The target is a histone acetyltransferase from Halorubraceae, possibly a single domain of it: MTGGQAEQRPLADLHPSQLLVSAEKLRGVLDWLDADDPDPEPLPYLEPVEDVGLDPGTVDSGRVVLADGHTRALAAALSGAETVPVVRDPDRDDLSMDIYRACLGWCVEAGVRRPGDLVGRVVSDDRFRAEWVERCQALAGD

The starting nanobody, numbered sequentially along its chain: QVQLVETGGGLVQPGGSLRLSCTASGFIFRFLDYTWYRQAPGKQRELVAVIKSGGGKTNYTDSVRGRFTISRDNTKNMVYLQMNSLKPEDTAVYYCNVEYTTSWGQGTQVTVSS

Modelled complex:
Amino acid sequence: MTGGQAEQRPLADLHPSQLLVSAEKLRGVLDWLDADDPDPEPLPYLEPVEDVGLDPGTVDSGRVVLADGHTRALAAALSGAETVPVVRDPDRDDLSMDIYRACLGWCVEAGVRRPGDLVGRVVSDDRFRAEWVERCQALAGD
Amino acid sequence: QVQLVETGGGLVQPGGSLRLSCTASGFIFRFLDYTWYRQAPGKQRELVAVIKSGGGKTNYTDSVRGRFTISRDNTKNMVYLQMNSLKPEDTAVYYCNVEYTTSWGQGTQVTVSS
């Protein structure tokens, strides 16, 4: 389904909200691209980054929060893509923007501002679980 | 810690349909893959369907392709398995699982019998 709301956006306009990428998941995405596997779902985005309540001097206006699909966004950057299909996240009204703001803050603090910046954040699947999945779970619960 | 509760199983005639539901408690379900498995008596647990994060790409074991559909609802923290054209060989306890967890729910029994 091509979706009537999909649009093209510069890849660099997507501000990550996920600080780490699993190497195993990245390999899977790259193998899909190399095999001409046609599953190009648009990347979902949220509010402009300047509207989420971070210090205005820490974010570049004009970018939007990438809600999901960070592995695919990094793969696109590594493949030299300048634009990607995006869609306004259909679930945006049900998401916790306080949690996304915290995750954005972690990315800003680490100097991760665009998908290409995630290249230095590729870790083993075990480290991704321990350092990202468990960190996010702790933020949400205990 | 993620907890999983499967529901929707039951007794059904061959050719019938059931919809299984999986409720997952916890945060960050959007970036995790979900998988349905099934286990018939005396057999090993086998993969049935997977739905990936980040775009919802799905895949199925051959014996159910075209008959079963996996889907997810991130706003309700739910994953579903729509099972159509059920056959006696689909009889099993069905389990859902989320990536990176080692815990399992109780499962839900599906019995296909005339």

All structures and binding outcomes here are computed, not measured.

The first candidate changes the binder's glutamate 99 to tryptophan, and it ranks lower than the starting design. Glu99, in CDR3, forms a salt bridge with target Lys25. A bulky, neutral indole cannot replace that charge pairing, which may be why no reliable binding pose emerges.

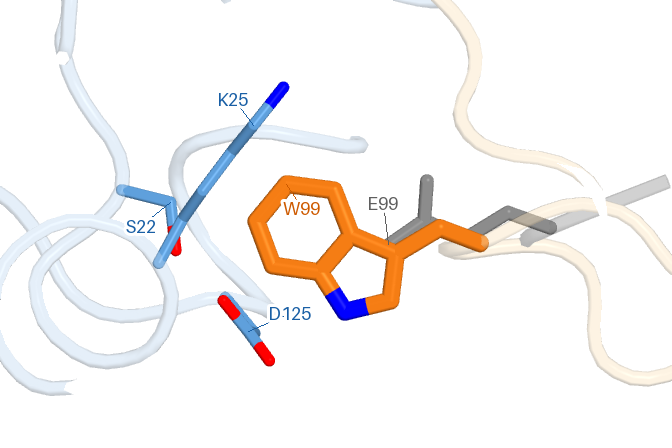
Glutamate 99 to tryptophan near target Ser22, Lys25 and Asp125, with the old side chain gray, the new one orange and target residues blue. Throughout, dashed lines are the polar contacts of just the one model drawn; some don't hold up in repeat predictions, and the text doesn't count them.

With phenylalanine 27 to leucine in CDR1, the modelled interface improves, making this the current lead. The ring lay against target Ile99 and Ala140, whereas leucine meets Gln137. A smaller hydrophobic group may let the loop settle better along that helix.

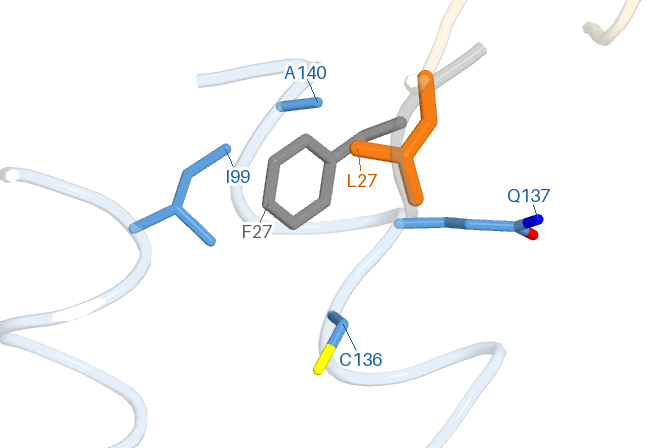
Phenylalanine 27 to leucine, with target Ile99, Cys136, Gln137 and Ala140.

Adding lysine 57 to glycine in CDR2 is expected to enhance affinity, and the edit is kept. Lysine's salt bridge to target Asp37 and its contact with Trp32 disappear. In exchange, binder Ile28 gains a backbone hydrogen bond to target Gln137 and contact with Ala140, while binder Phe31 reaches target Cys136. Releasing CDR2 may help CDR1 seat itself.

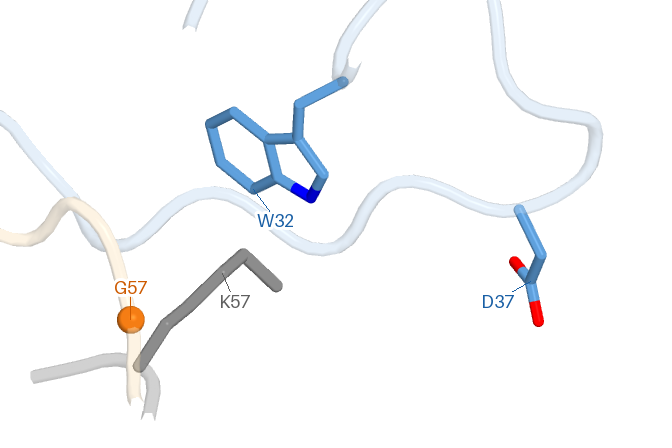
Lysine 57 to glycine, with target Trp32 and Asp37.

Next come phenylalanine 31 to isoleucine and aspartate 33 to glutamate, a CDR1 pair that ranks far below the current lead. Phe31 rested on target Cys136 and Asp33 paired with target Lys25, but this candidate cannot be placed reliably. Hydrophobicity and charge are preserved, suggesting that shape or reach matters at one or both positions.

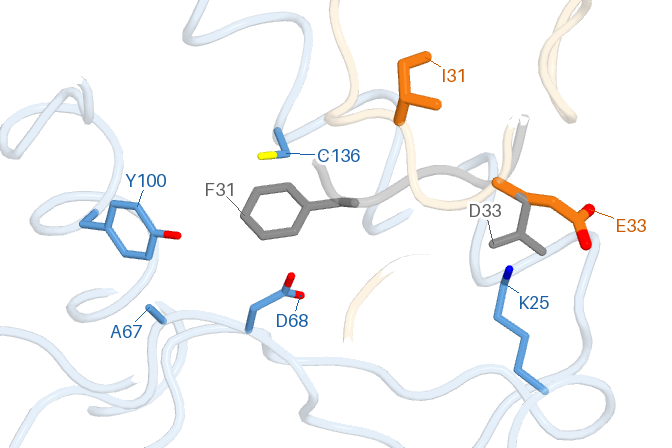
Phenylalanine 31 to isoleucine and aspartate 33 to glutamate, overlaid on the earlier pose with target Lys25, Asp68 and Cys136.

Changing arginine 30 to asparagine is expected to reduce affinity sharply. This CDR1 arginine forms salt bridges with target Asp89 and Asp91, lies against Leu95 and hydrogen bonds to the target's Tyr100. Asparagine only grazes Asp68, Asp91 and Leu95, apparently lacking the length and charge for this acidic patch.

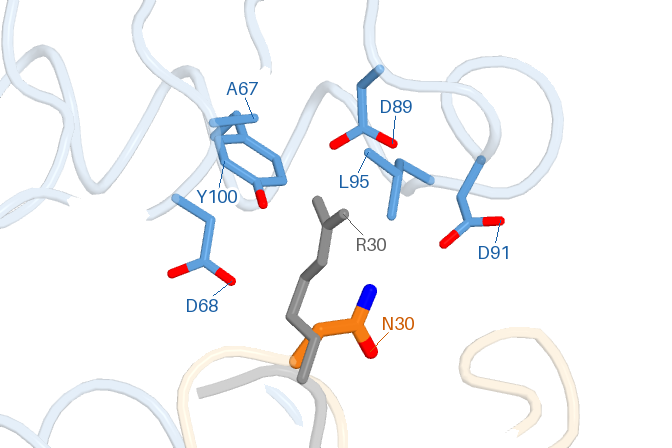
Arginine 30 to asparagine, with target Asp68, Asp89, Asp91, Leu95 and Tyr100.

Reverting leucine 27 to phenylalanine, now alongside Gly57, ranks worse. Leucine only brushed target Gln137, while the ring regains Ile99 and Ala140. However, the pose shifts and binder Ile28 loses its hold on target Cys136, Gln137 and Ala140. Extra packing at one position seems to come at its neighbor's expense.

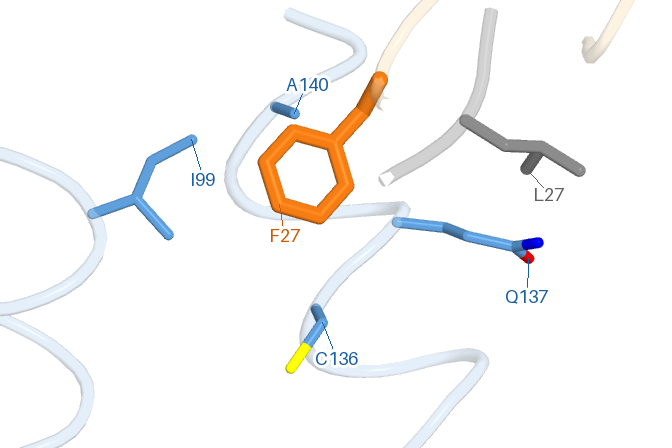
Leucine 27 to phenylalanine, with target Ile99, Cys136, Gln137 and Ala140.

On changing the binder's tyrosine 100 to alanine, the modelled interface deteriorates greatly. This CDR3 tyrosine sat against target Asp125, Phe128, Arg129 and Val133, hydrogen bonding to Asp125 and, through backbone, to Arg129. Alanine merely skims Val133 and Gln137. The binder shifts and its Arg30 loses the salt bridges to target Asp89 and Asp91, suggesting that the ring positions the wider interface.

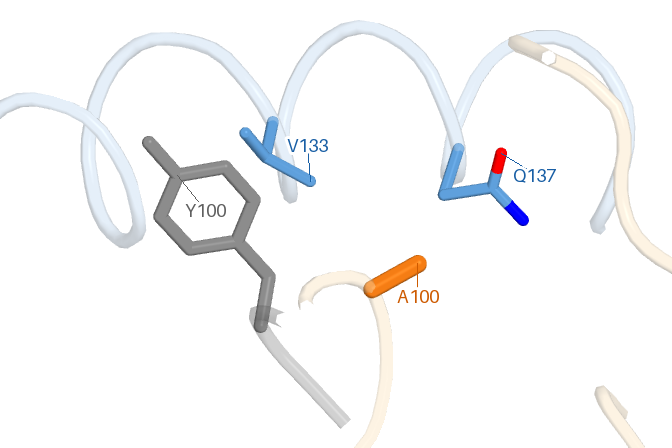
Tyrosine 100 to alanine, with the old binder overlaid on the new pose beside target Val133 and Gln137.

Isoleucine 28 to arginine, in CDR1, ranks much lower. Isoleucine lay along target Cys136, Gln137 and Ala140. In a different pose, arginine contacts Ser96 and Ile99, with hydrogen bonds to the backbone of Ser96 and Ala140. These apparently cannot make up for the compact hydrophobic fit.

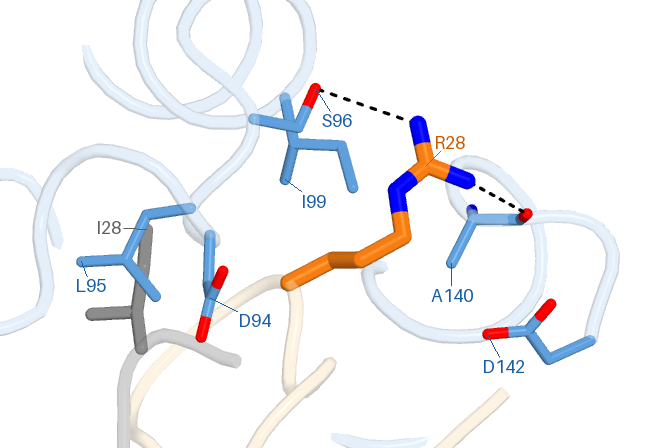
Isoleucine 28 to arginine, with the old binder overlaid on the new pose beside target Ser96, Ile99 and Ala140.

A candidate combining isoleucine 28 to histidine with phenylalanine 31 to isoleucine is predicted to bind far worse. Both original residues touched target Cys136, and no dependable pose remains. Packing on that helix is probably disrupted, though this pair cannot show which edit is responsible.

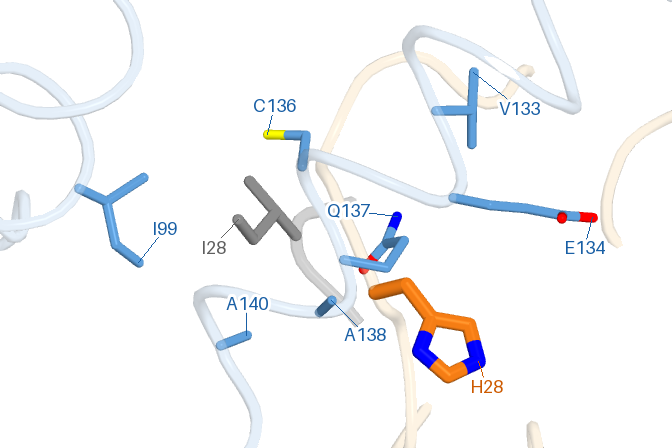
Isoleucine 28 to histidine from this pair, overlaid on the earlier pose with target Cys136, Gln137 and Ala140.

Leucine 32 to phenylalanine together with aspartate 33 to tyrosine ranks far worse. In CDR1, Leu32 lightly touched target Val133 and Gln137, and Asp33 paired with target Lys25. The candidate finds no convincing pose, perhaps because of added bulk, lost charge or both.

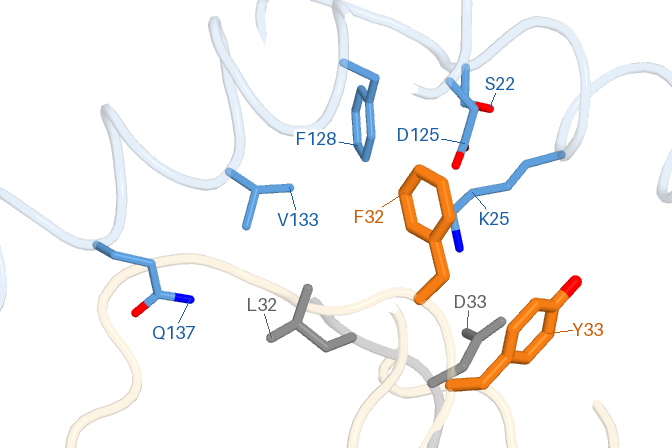
Leucine 32 to phenylalanine and aspartate 33 to tyrosine, overlaid on the earlier pose with target Lys25, Val133 and Gln137.

Changing the binder's tyrosine 100 to glutamate is expected to reduce affinity greatly, and leaves the pose uncertain. The edit removes the ring from target Phe128 and Val133 and would put a negative charge near Asp125, both plausible penalties.

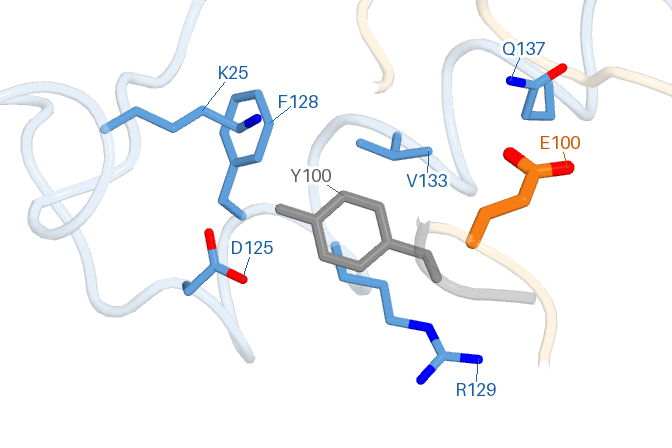
Tyrosine 100 to glutamate, overlaid on the earlier pose with target Asp125, Phe128, Arg129 and Val133.

Isoleucine 28 to histidine alone ranks much lower, so it is damaging even without the edit at 31. Histidine keeps the backbone hydrogen bond to target Gln137 and contact with Ala140, but no longer rests on Cys136. Hydrogen bonds to target Tyr100 and Arg129 also vanish elsewhere. As with arginine, a more polar side chain seems ill suited here.

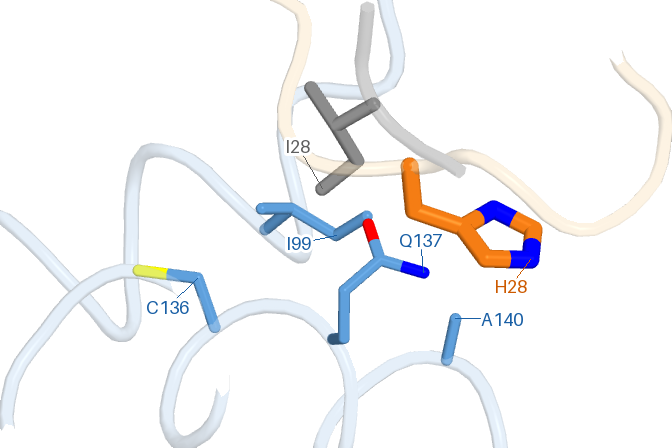
Isoleucine 28 to histidine, with target Ile99, Cys136, Gln137 and Ala140.

With leucine 32 to phenylalanine alone, the modelled interface deteriorates, though less than when Tyr33 accompanied it. The ring sits more firmly on target Val133, but binder Ile28 loses target Ala140, and binder Tyr100 loses the backbone hydrogen bond to target Arg129. The bulk may nudge other residues out of place.

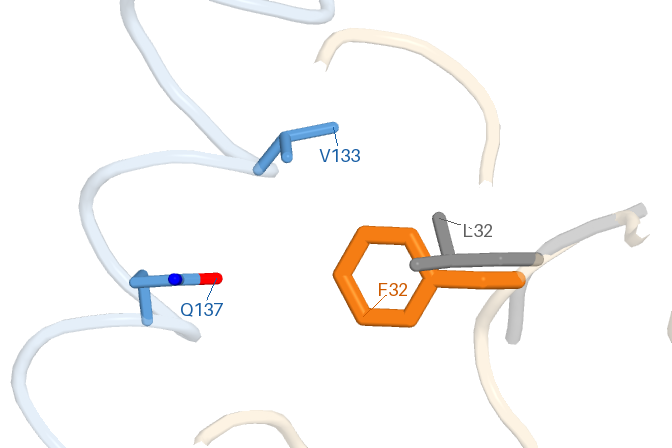
Leucine 32 to phenylalanine, with target Val133 and Gln137.

The candidate changing binder tyrosine 100 to phenylalanine is predicted to bind worse. The ring keeps its packing, but the hydrogen bonds to target Asp125 and Arg129 go. CDR1 also loosens from Cys136, Gln137 and Ala140, despite new contacts with target Trp132 and Lys25. The penalty is milder than with alanine or glutamate, suggesting that ring and hydroxyl both contribute.

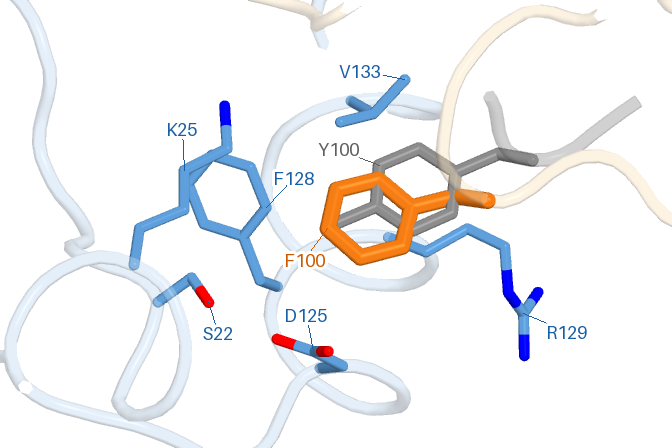
Tyrosine 100 to phenylalanine, with target Asp125, Phe128, Arg129 and Val133.

Glutamate 99 to glutamine ranks far lower, with no trustworthy pose. Glutamine is nearly the same size but cannot form the salt bridge to target Lys25. Together with the tryptophan result, this points to a need for negative charge.

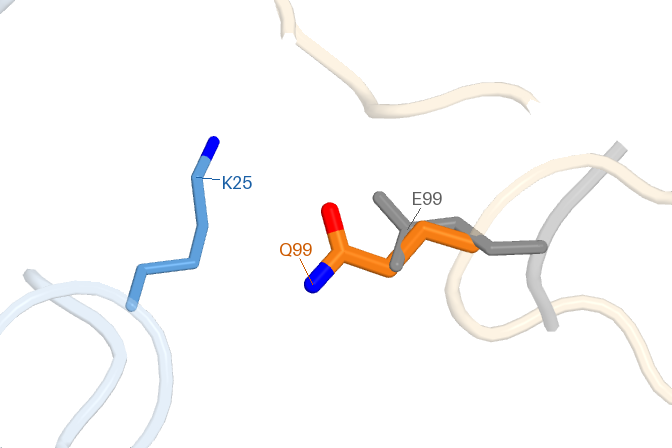
Glutamate 99 to glutamine, with target Lys25.

For lysine 52 to serine in CDR2, a large drop in affinity is expected. Neither residue touches the target consistently, so direct contacts do not explain it. The effect may be indirect: the pose shifts, and hydrogen bonds to target Tyr100 and Arg72 are lost while another forms to Ser22.

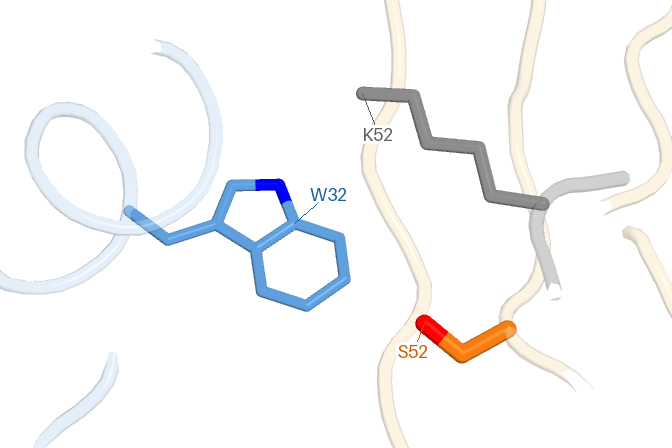
Lysine 52 to serine, with target Trp32.

Pairing phenylalanine 29 to threonine in CDR1 with glycine 56 to arginine in CDR2 ranks higher, and both edits are kept. Position 29 has no lasting target contact before or after. Arg56 adds packing against target Lys25, Val29 and Thr71, despite sharing Lys25's positive charge. Binder Arg30 gains a hydrogen bond to the backbone of target Ala67, and binder Phe31 reaches target Trp132.

Against that, binder Asp33 loses its salt bridge, the backbone hydrogen bond to target Arg129 goes, and binder Glu99 approaches the like charge of target Asp125. Arg56's packing is a plausible source of the gain, but neither edit is tested alone.

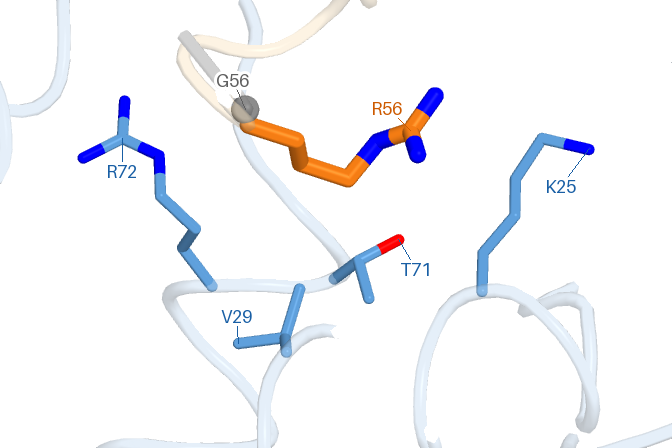
Glycine 56 to arginine, with target Lys25, Val29, Thr71 and Arg72.

The best design overall carries Leu27, Thr29, Arg56 and Gly57. It ranks far above the start, with moderate confidence in its predicted interface.

Final sequence: QVQLVETGGGLVQPGGSLRLSCTASGLITRFLDYTWYRQAPGKQRELVAVIKSGGRGTNYTDSVRGRFTISRDNTKNMVYLQMNSLKPEDTAVYYCNVEYTTSWGQGTQVTVSS

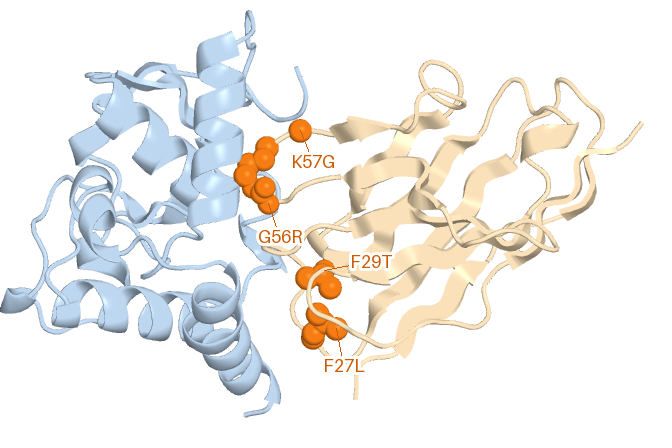
The final complex, with the target pale blue, the binder pale orange and side chains that differ from the start as orange spheres.

Against this target, the predictions favor hydrophobic packing along the helical surface from Asp125 to Ala140, supported by complementary charges. On the binder, that means tyrosine at 100 for both ring and hydroxyl, and a compact nonpolar isoleucine at 28. Position 30 calls for arginine to reach target Asp68, Asp89 and Asp91, and position 99 for an acid facing target Lys25. Binder Phe31 covers target Trp132, Val133 and Cys136, though its contribution is never isolated.

Around that core, the predictions favor leucine over phenylalanine at binder positions 27 and 32, glycine at 57, Arg56 together with Thr29, and keeping Lys52. They disfavor neutralizing 30 or 99, putting large polar residues at 28, removing the ring at 100, and adding CDR1 bulk that gains a local contact while displacing Ile28.